Scientist: How can a small protein cover a surface where greasy side chains lie among charged ones? The target is a bacterial relaxase/mobilization nuclease domain protein, and the minibinder has 63 residues.

Target: MAITKIHPIKSTLNLAIDYITKSEKTDEKILVSSFKCHPATAHIQFLKTREDNDTKGTVLARHLIQSFLPGEVDAIKAHEIGMKLCKKILKEDYEFVLATHIDRGHIHNHIIFNNVNYKTGKCYQSNKKITIKLGIKVMNYVKKISFQSLINIMKLTKENIKLRVNLGTNMTKIRKEILGSLNYDLI

Starting binder: DAKELLKMLKQRLMSDYGMMEQWMKEIRDDAKKSGKGLSKEDQELLDELQKQKDEVKKMIMSV

The predicted pose of the binder on its target:
Amino acid sequence: MAITKIHPIKSTLNLAIDYITKSEKTDEKILVSSFKCHPATAHIQFLKTREDNDTKGTVLARHLIQSFLPGEVDAIKAHEIGMKLCKKILKEDYEFVLATHIDRGHIHNHIIFNNVNYKTGKCYQSNKKITIKLGIKVMNYVKKISFQSLINIMKLTKENIKLRVNLGTNMTKIRKEILGSLNYDLI
Amino acid sequence: DAKELLKMLKQRLMSDYGMMEQWMKEIRDDAKKSGKGLSKEDQELLDELQKQKDEVKKMIMSV
């Protein structure tokens, strides 16, 4: 898994949230979570938080995308990983919506979070160093899970090969052992 | 199959390696533009990036 993007949302916040929370993308909205807002009205809450804090600037929210390799995780686990990422990065200081998309053959997490810290009224500081620190955290957090998932898949594949060899004919047992040895050398 | 999954892992690790190299370049370039040299924060970030690059390189070579 790798984080692929974090980018500002400067307009049409309601359309962005509606897009990531679509029922057909999120297993009938089971794969939608939020913090300090409701997904259906999150754009209103984000704007209210900005108004209550007299926030200046054009950035309304930020959109974080986290991609998984095919078969790396299931949808429930991906959603849990997305929530853990939000807690580590946003530390319960920002309203957000998390959606896990399952509709394109591989799983993505979409996170839209308010640009304004609802506790302090300060805007999220997006600079090159903060972006790099975030990227490192995501790489570390996900790298272990991705590598472990692939190792588990390879172990299961090896066990299946062993079972097929053991279920071979008795007459050819010695022959299969010799052929297995030769194939190992050639590959 | 397992061979294709290992290829995908290697491609991703190489991509992550390249991204970390680009980030290190940007930190150094920004320090050069400022004329102030590398700050303590810059050096800590470069050290962490180097550590992560080394780990990723080991994983690439093991795949």

Colleague: It must bury the hydrophobic groups while leaving charges with water or a partner. Every structure and binding effect here is computed, not measured.

Scientist: Take D16E/L45M, in binder helices 1 and 2 respectively. What do the original residues touch?

Colleague: The starting binder has no reliable placement, so none of its contacts can be assigned. These swaps are predicted to be tolerated, with no real change. Both preserve side-chain character, and placement stays uncertain. The start remains the reference, the best design so far, on which each candidate builds.

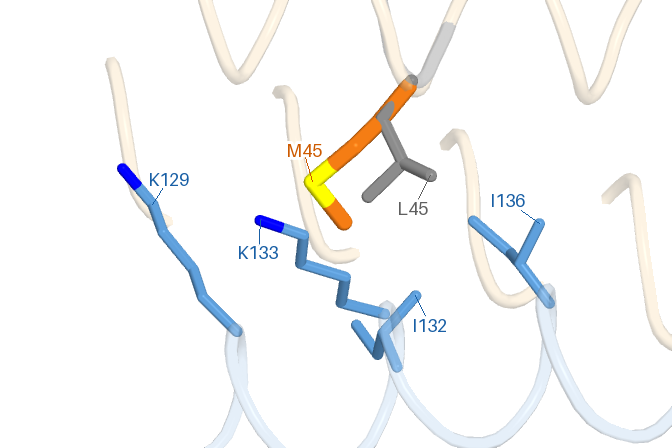
L45M, overlaid, with target K129, I132, K133 and I136; old side chains are gray, new ones orange and target residues blue. Only one of the repeated predictions is pictured each time, with dashes for its possible hydrogen bonds; the text goes by what most predictions agree on, which may be fewer bonds.

Scientist: What about R12T/K53F/M59E, the first in helix 1 and the others in helix 2?

Colleague: That is a predicted loss. Two positive charges go and a negative one arrives, but no dependable contacts explain the result.

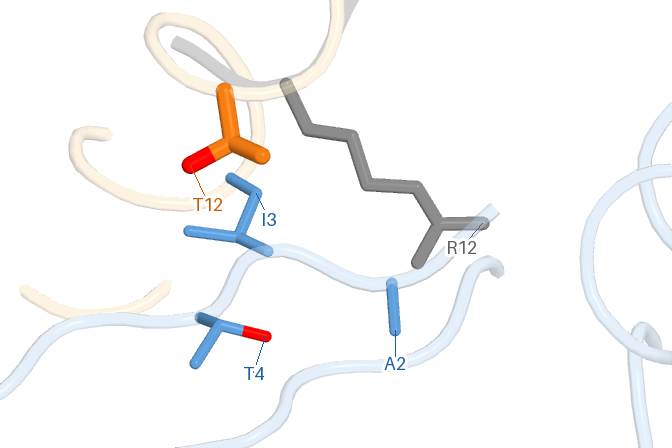
Overlay of R12T with target A2, I3 and T4.

Scientist: L6Y/W23I/L49W redistributes aromatic rings across both helices. What follows?

Colleague: It is predicted to impair binding. The binder's position remains unresolved, and so does the cause.

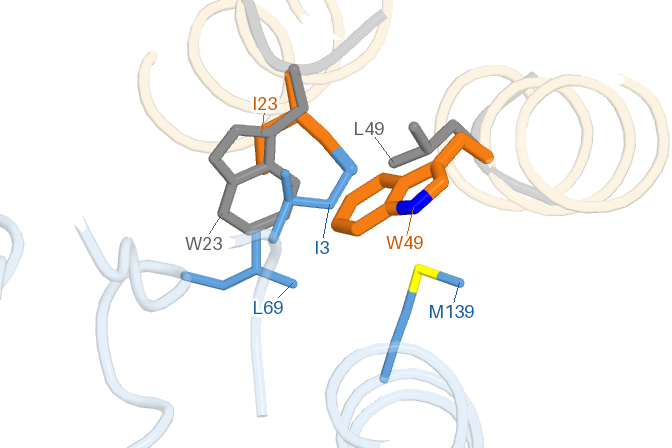
Overlay of W23I/L49W with target I3, L69 and M139.

Scientist: And R12N/W23L/M59E, shortening two helix 1 side chains and adding an acid to helix 2?

Colleague: Another predicted loss, again without a trustworthy interface to interpret.

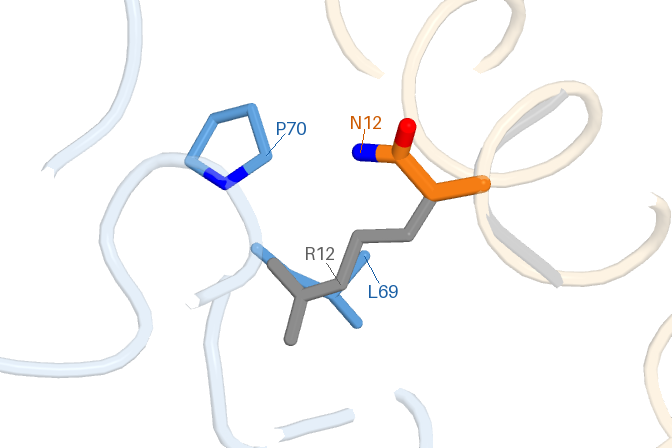
Overlay of R12N with target L69 and P70.

Scientist: What if D16I/E26Q removes two acids from helix 1?

Colleague: That is predicted to be damaging. Less negative charge might suit this lysine-rich target poorly, though no contacts establish that.

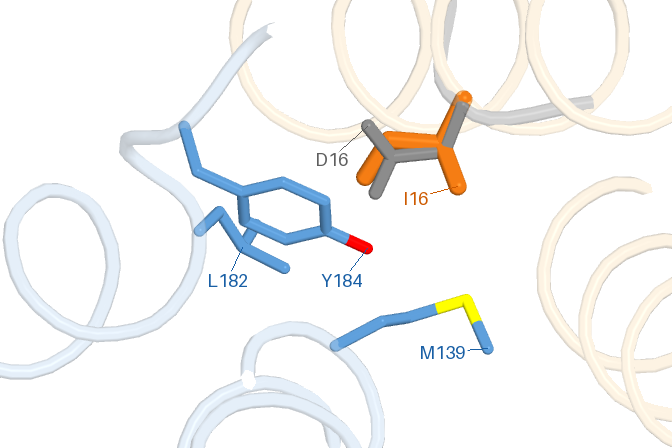
Overlay of D16I with target M139, L182 and Y184.

Scientist: E26D/D42H/E55Y shortens one acid in helix 1 and replaces two in helix 2. How does it fare?

Colleague: Binding is predicted to suffer. Charge could matter again, but the geometry is too uncertain to say.

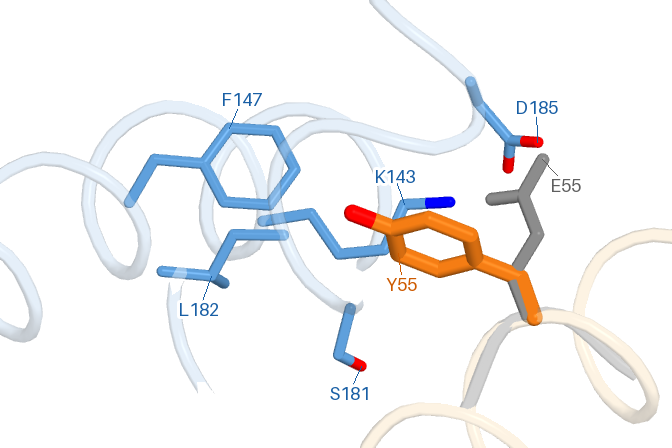
Overlay of E55Y with target K143, F147, S181, L182 and D185.

Scientist: And E26Q/E48M, neutralizing a glutamate on each helix?

Colleague: It gives a predicted loss and no settled placement to explain it. The start is still the reference.

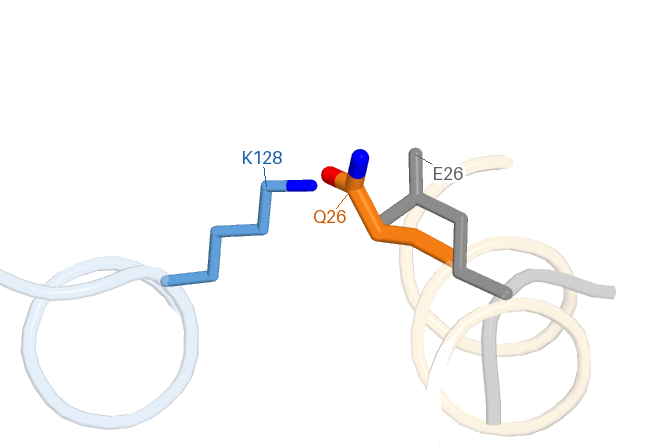
E26Q with target K128.

Scientist: What does V56N/S62A do in helix 2?

Colleague: It brings a large predicted gain and becomes the reference. The binder now docks in a defined way, with N56 hydrogen-bonding to target K143, while A62 has no consistent partner. An amide can accept a bond from lysine, as valine cannot, which may help position the helix. Neither swap is tested alone, however.

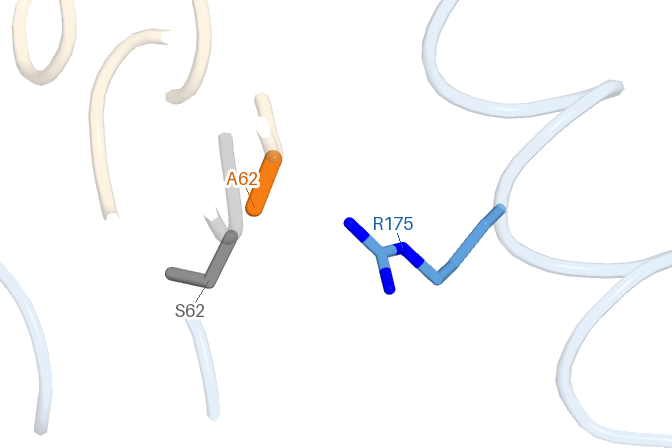
S62A with target R175.

Scientist: In A2V/A62Y, the helix 1 alanine only grazes target I153, and the other has no lasting contact. What does added bulk do?

Colleague: It is predicted to be tolerated, without clear benefit, so the reference stays. V2 brushes target L150, I153, M154, T157 and L167. Y62 rests against target K173 and I174 and makes a backbone hydrogen bond to N170. These extra contacts apparently add little.

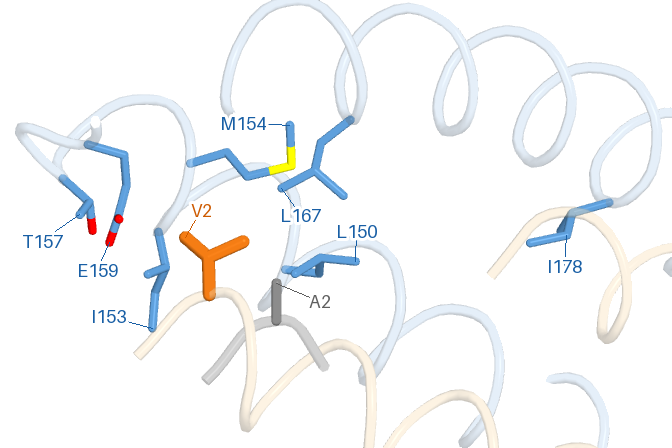
A2V with target L150, I153, M154, T157 and L167.

Scientist: D30P/E41R changes an aspartate in helix 1 paired with target K128, and a glutamate in helix 2 that touches target K129 and pairs with K133. What happens?

Colleague: A large predicted loss, and the defined docking disappears. Proline may disrupt the helix, and arginine may repel the lysines, but their shares cannot be separated.

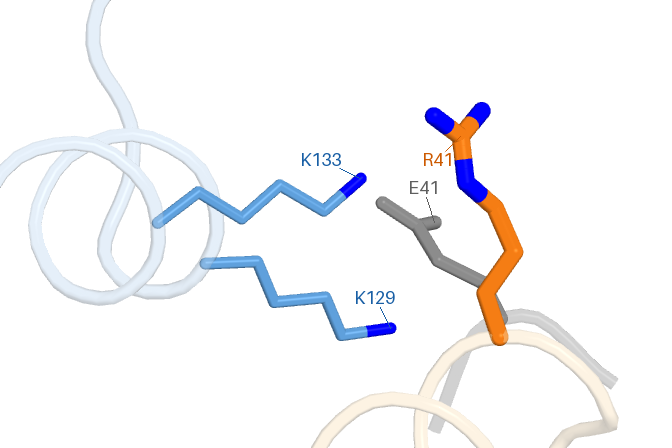
E41R with target K129 and K133.

Scientist: And L5Q/L45E? Binder L5 lies against target L150 and I153, and binder L45 against target K129, I132 and K133.

Colleague: The pair is predicted to be severely damaging, leaving no reliable placement. L45 probably covers isoleucine and the lysines' hydrocarbon stems, where a carboxylate could be costly despite the positive charges nearby. L5Q may contribute too.

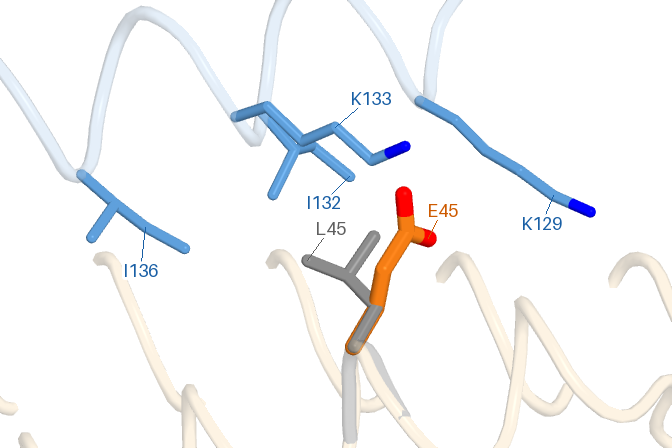
L45E laid onto the earlier pose, with target K129, I132, K133 and I136.

Scientist: Consider A2L/E41D/M59Q. A2 skims target I153, E41 meets target K129 and K133, and M59, in helix 2, leans on target F147.

Colleague: This candidate is predicted to improve binding and becomes the reference. L2 nestles against target I153 and L167, and D41 keeps the salt bridge to K133. Q59 retains target F147 while hydrogen-bonding to K143 and S181. Binder A62 also reaches target E177, though binder M19 and W23 leave target M139. Fuller hydrophobic contact and the new polar bonds plausibly share the credit.

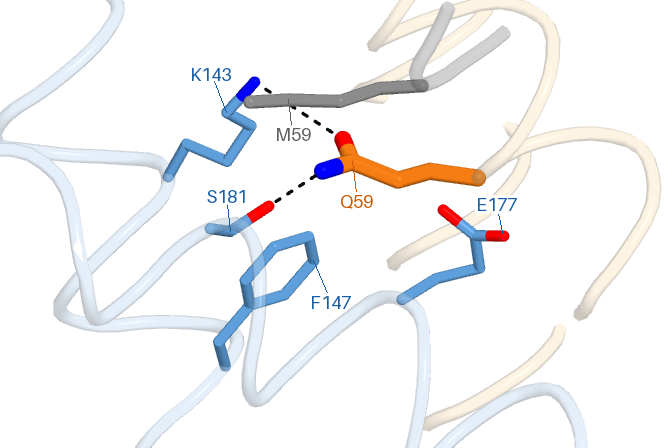
M59Q with target K143, F147, E177 and S181.

Scientist: What about L5A/W23E in helix 1? L5 contacts target S149, L150 and I153, while W23 covers target I132, G135 and I136.

Colleague: It is predicted to be advantageous and is carried forward as the reference. A5 keeps only glancing contact, but E23 touches target I3 and I132 and hydrogen-bonds to the I3 backbone. Binder E26 bonds to the backbone of target M1, and binder R12 and S15 reach target L69, although binder D42 loses its salt bridge to target K129. Engaging the target's N-terminus may outweigh the lost packing, but neither swap is isolated.

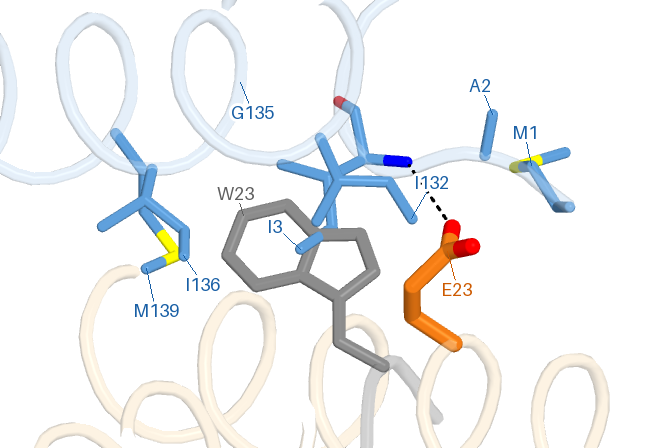
W23E with target M1, I3, I132, G135 and I136.

Scientist: And L2K/D41E? L2 sits against target I153, and D41 now forms a salt bridge with target K129.

Colleague: The predicted loss is large. Both new residues touch the same partners, but the salt bridge goes, as do binder E23's backbone bond and binder L6's contact with target I174. Lysine may suit the hydrophobic patch poorly, and the longer acid may misalign its charge.

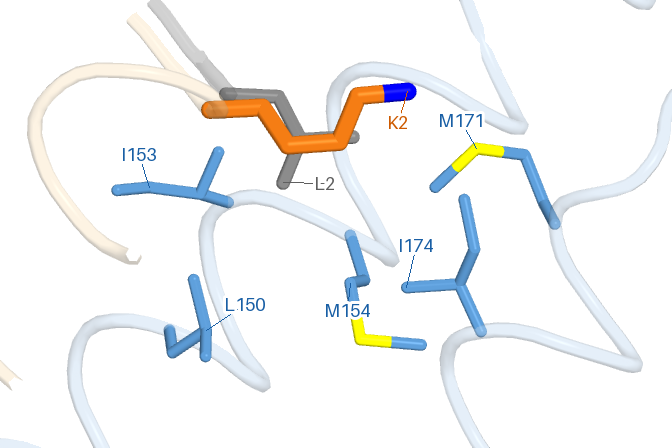
L2K with target L150, I153, M154, M171 and I174.

Scientist: In R12M/E23F, the arginine touches target L69 and V142 and pairs with E72, while the glutamate meets target I3 and I132. What is the effect?

Colleague: It is predicted to impair binding sharply. The binder shifts, putting M12 against target V142, K143 and S146, and F23 against target I132 and I136. The salt bridge and both bonds to the target's N-terminus vanish, suggesting that greasy contact cannot replace these polar anchors.

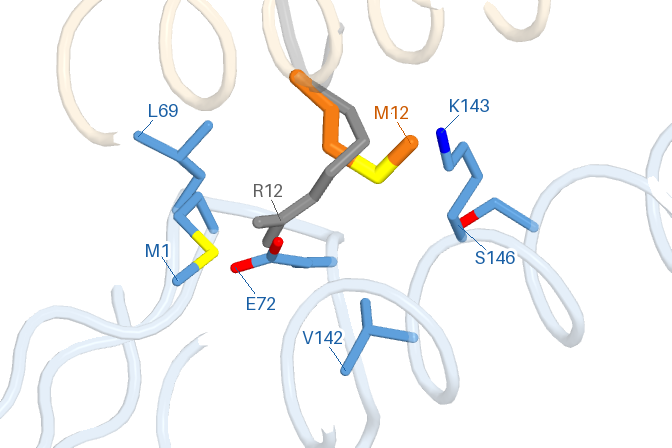
Overlay of R12M with target L69, E72, V142, K143 and S146.

Scientist: How about E23L/Q59E? E23 bonds to target I3, while Q59 bonds to target K143 and touches F147.

Colleague: That too is a large predicted loss. E59 keeps target F147 and forms a salt bridge with K143, but L23 finds no stable partner. Binder E26 releases target M1, and binder D42 releases target K128. The new ion pair apparently cannot compensate.

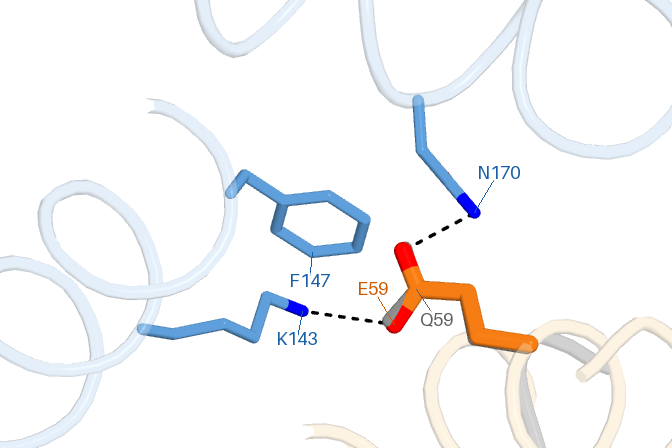
Overlay of Q59E with target K143, F147 and N170.

Scientist: And M20F/I27Y/A62Y, where the old residues contact target M139, I132 and E177 respectively?

Colleague: It is predicted to be strongly damaging. Those contacts persist, Y27 adds target K128, and Y62 adds target N170, K173 and I174. Yet binder E23 loses its backbone bond and its contact with target I132. Since A62Y appears in an earlier tolerated candidate, crowding by the helix 1 rings is a plausible cause.

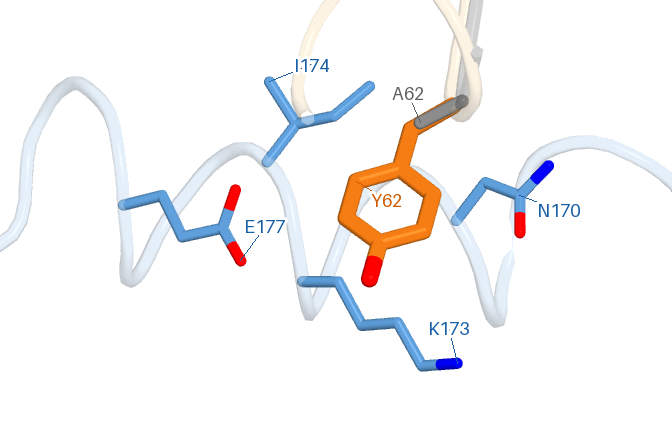
Overlay of A62Y with target N170, K173, I174 and E177.

Scientist: Which design comes out best overall?

Colleague: The reference carrying A2L/L5A/W23E/E41D/V56N/M59Q/S62A, with a confidently modelled interface and a large predicted gain over the start.

Final binder: DLKEALKMLKQRLMSDYGMMEQEMKEIRDDAKKSGKGLSKDDQELLDELQKQKDENKKQIMAV

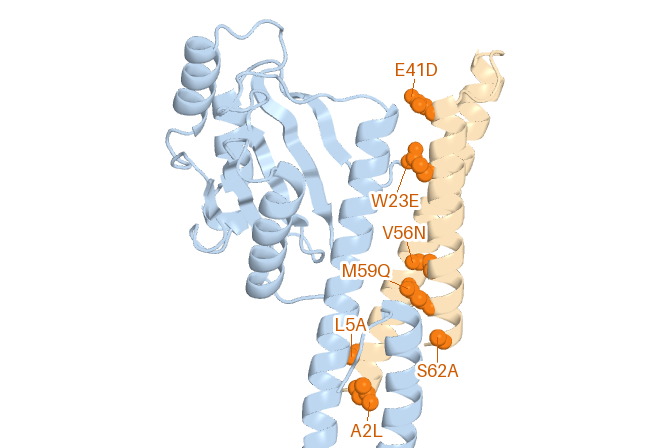
The final complex, with the target pale blue, the binder pale orange and side chains that differ from the start as orange spheres.

Scientist: So what does this target want from a binder?

Colleague: The predictions favor hydrophobic packing held in register by polar anchors. Binder leucines 2, 6 and 9 cover target I153, L150 and F147, while binder M20, I27, L45 and L49 cover target M139, I132 and I136. Amides at binder 56 and 59 meet target K143, glutamates at 23 and 26 hold the target's N-terminal backbone, and arginine at 12 pairs with target E72. Acids at binder 41, 42 and 44 complement target K128, K129 and K133.

Because the swaps come in groups, single-position lessons remain inferences. Still, the predictions argue against positive charge at binder 2 or 41, proline at 30, acids at 45 or 59, extra aromatic bulk at 20 and 27, and trading the polar anchors at 12 and 23 for hydrophobic side chains.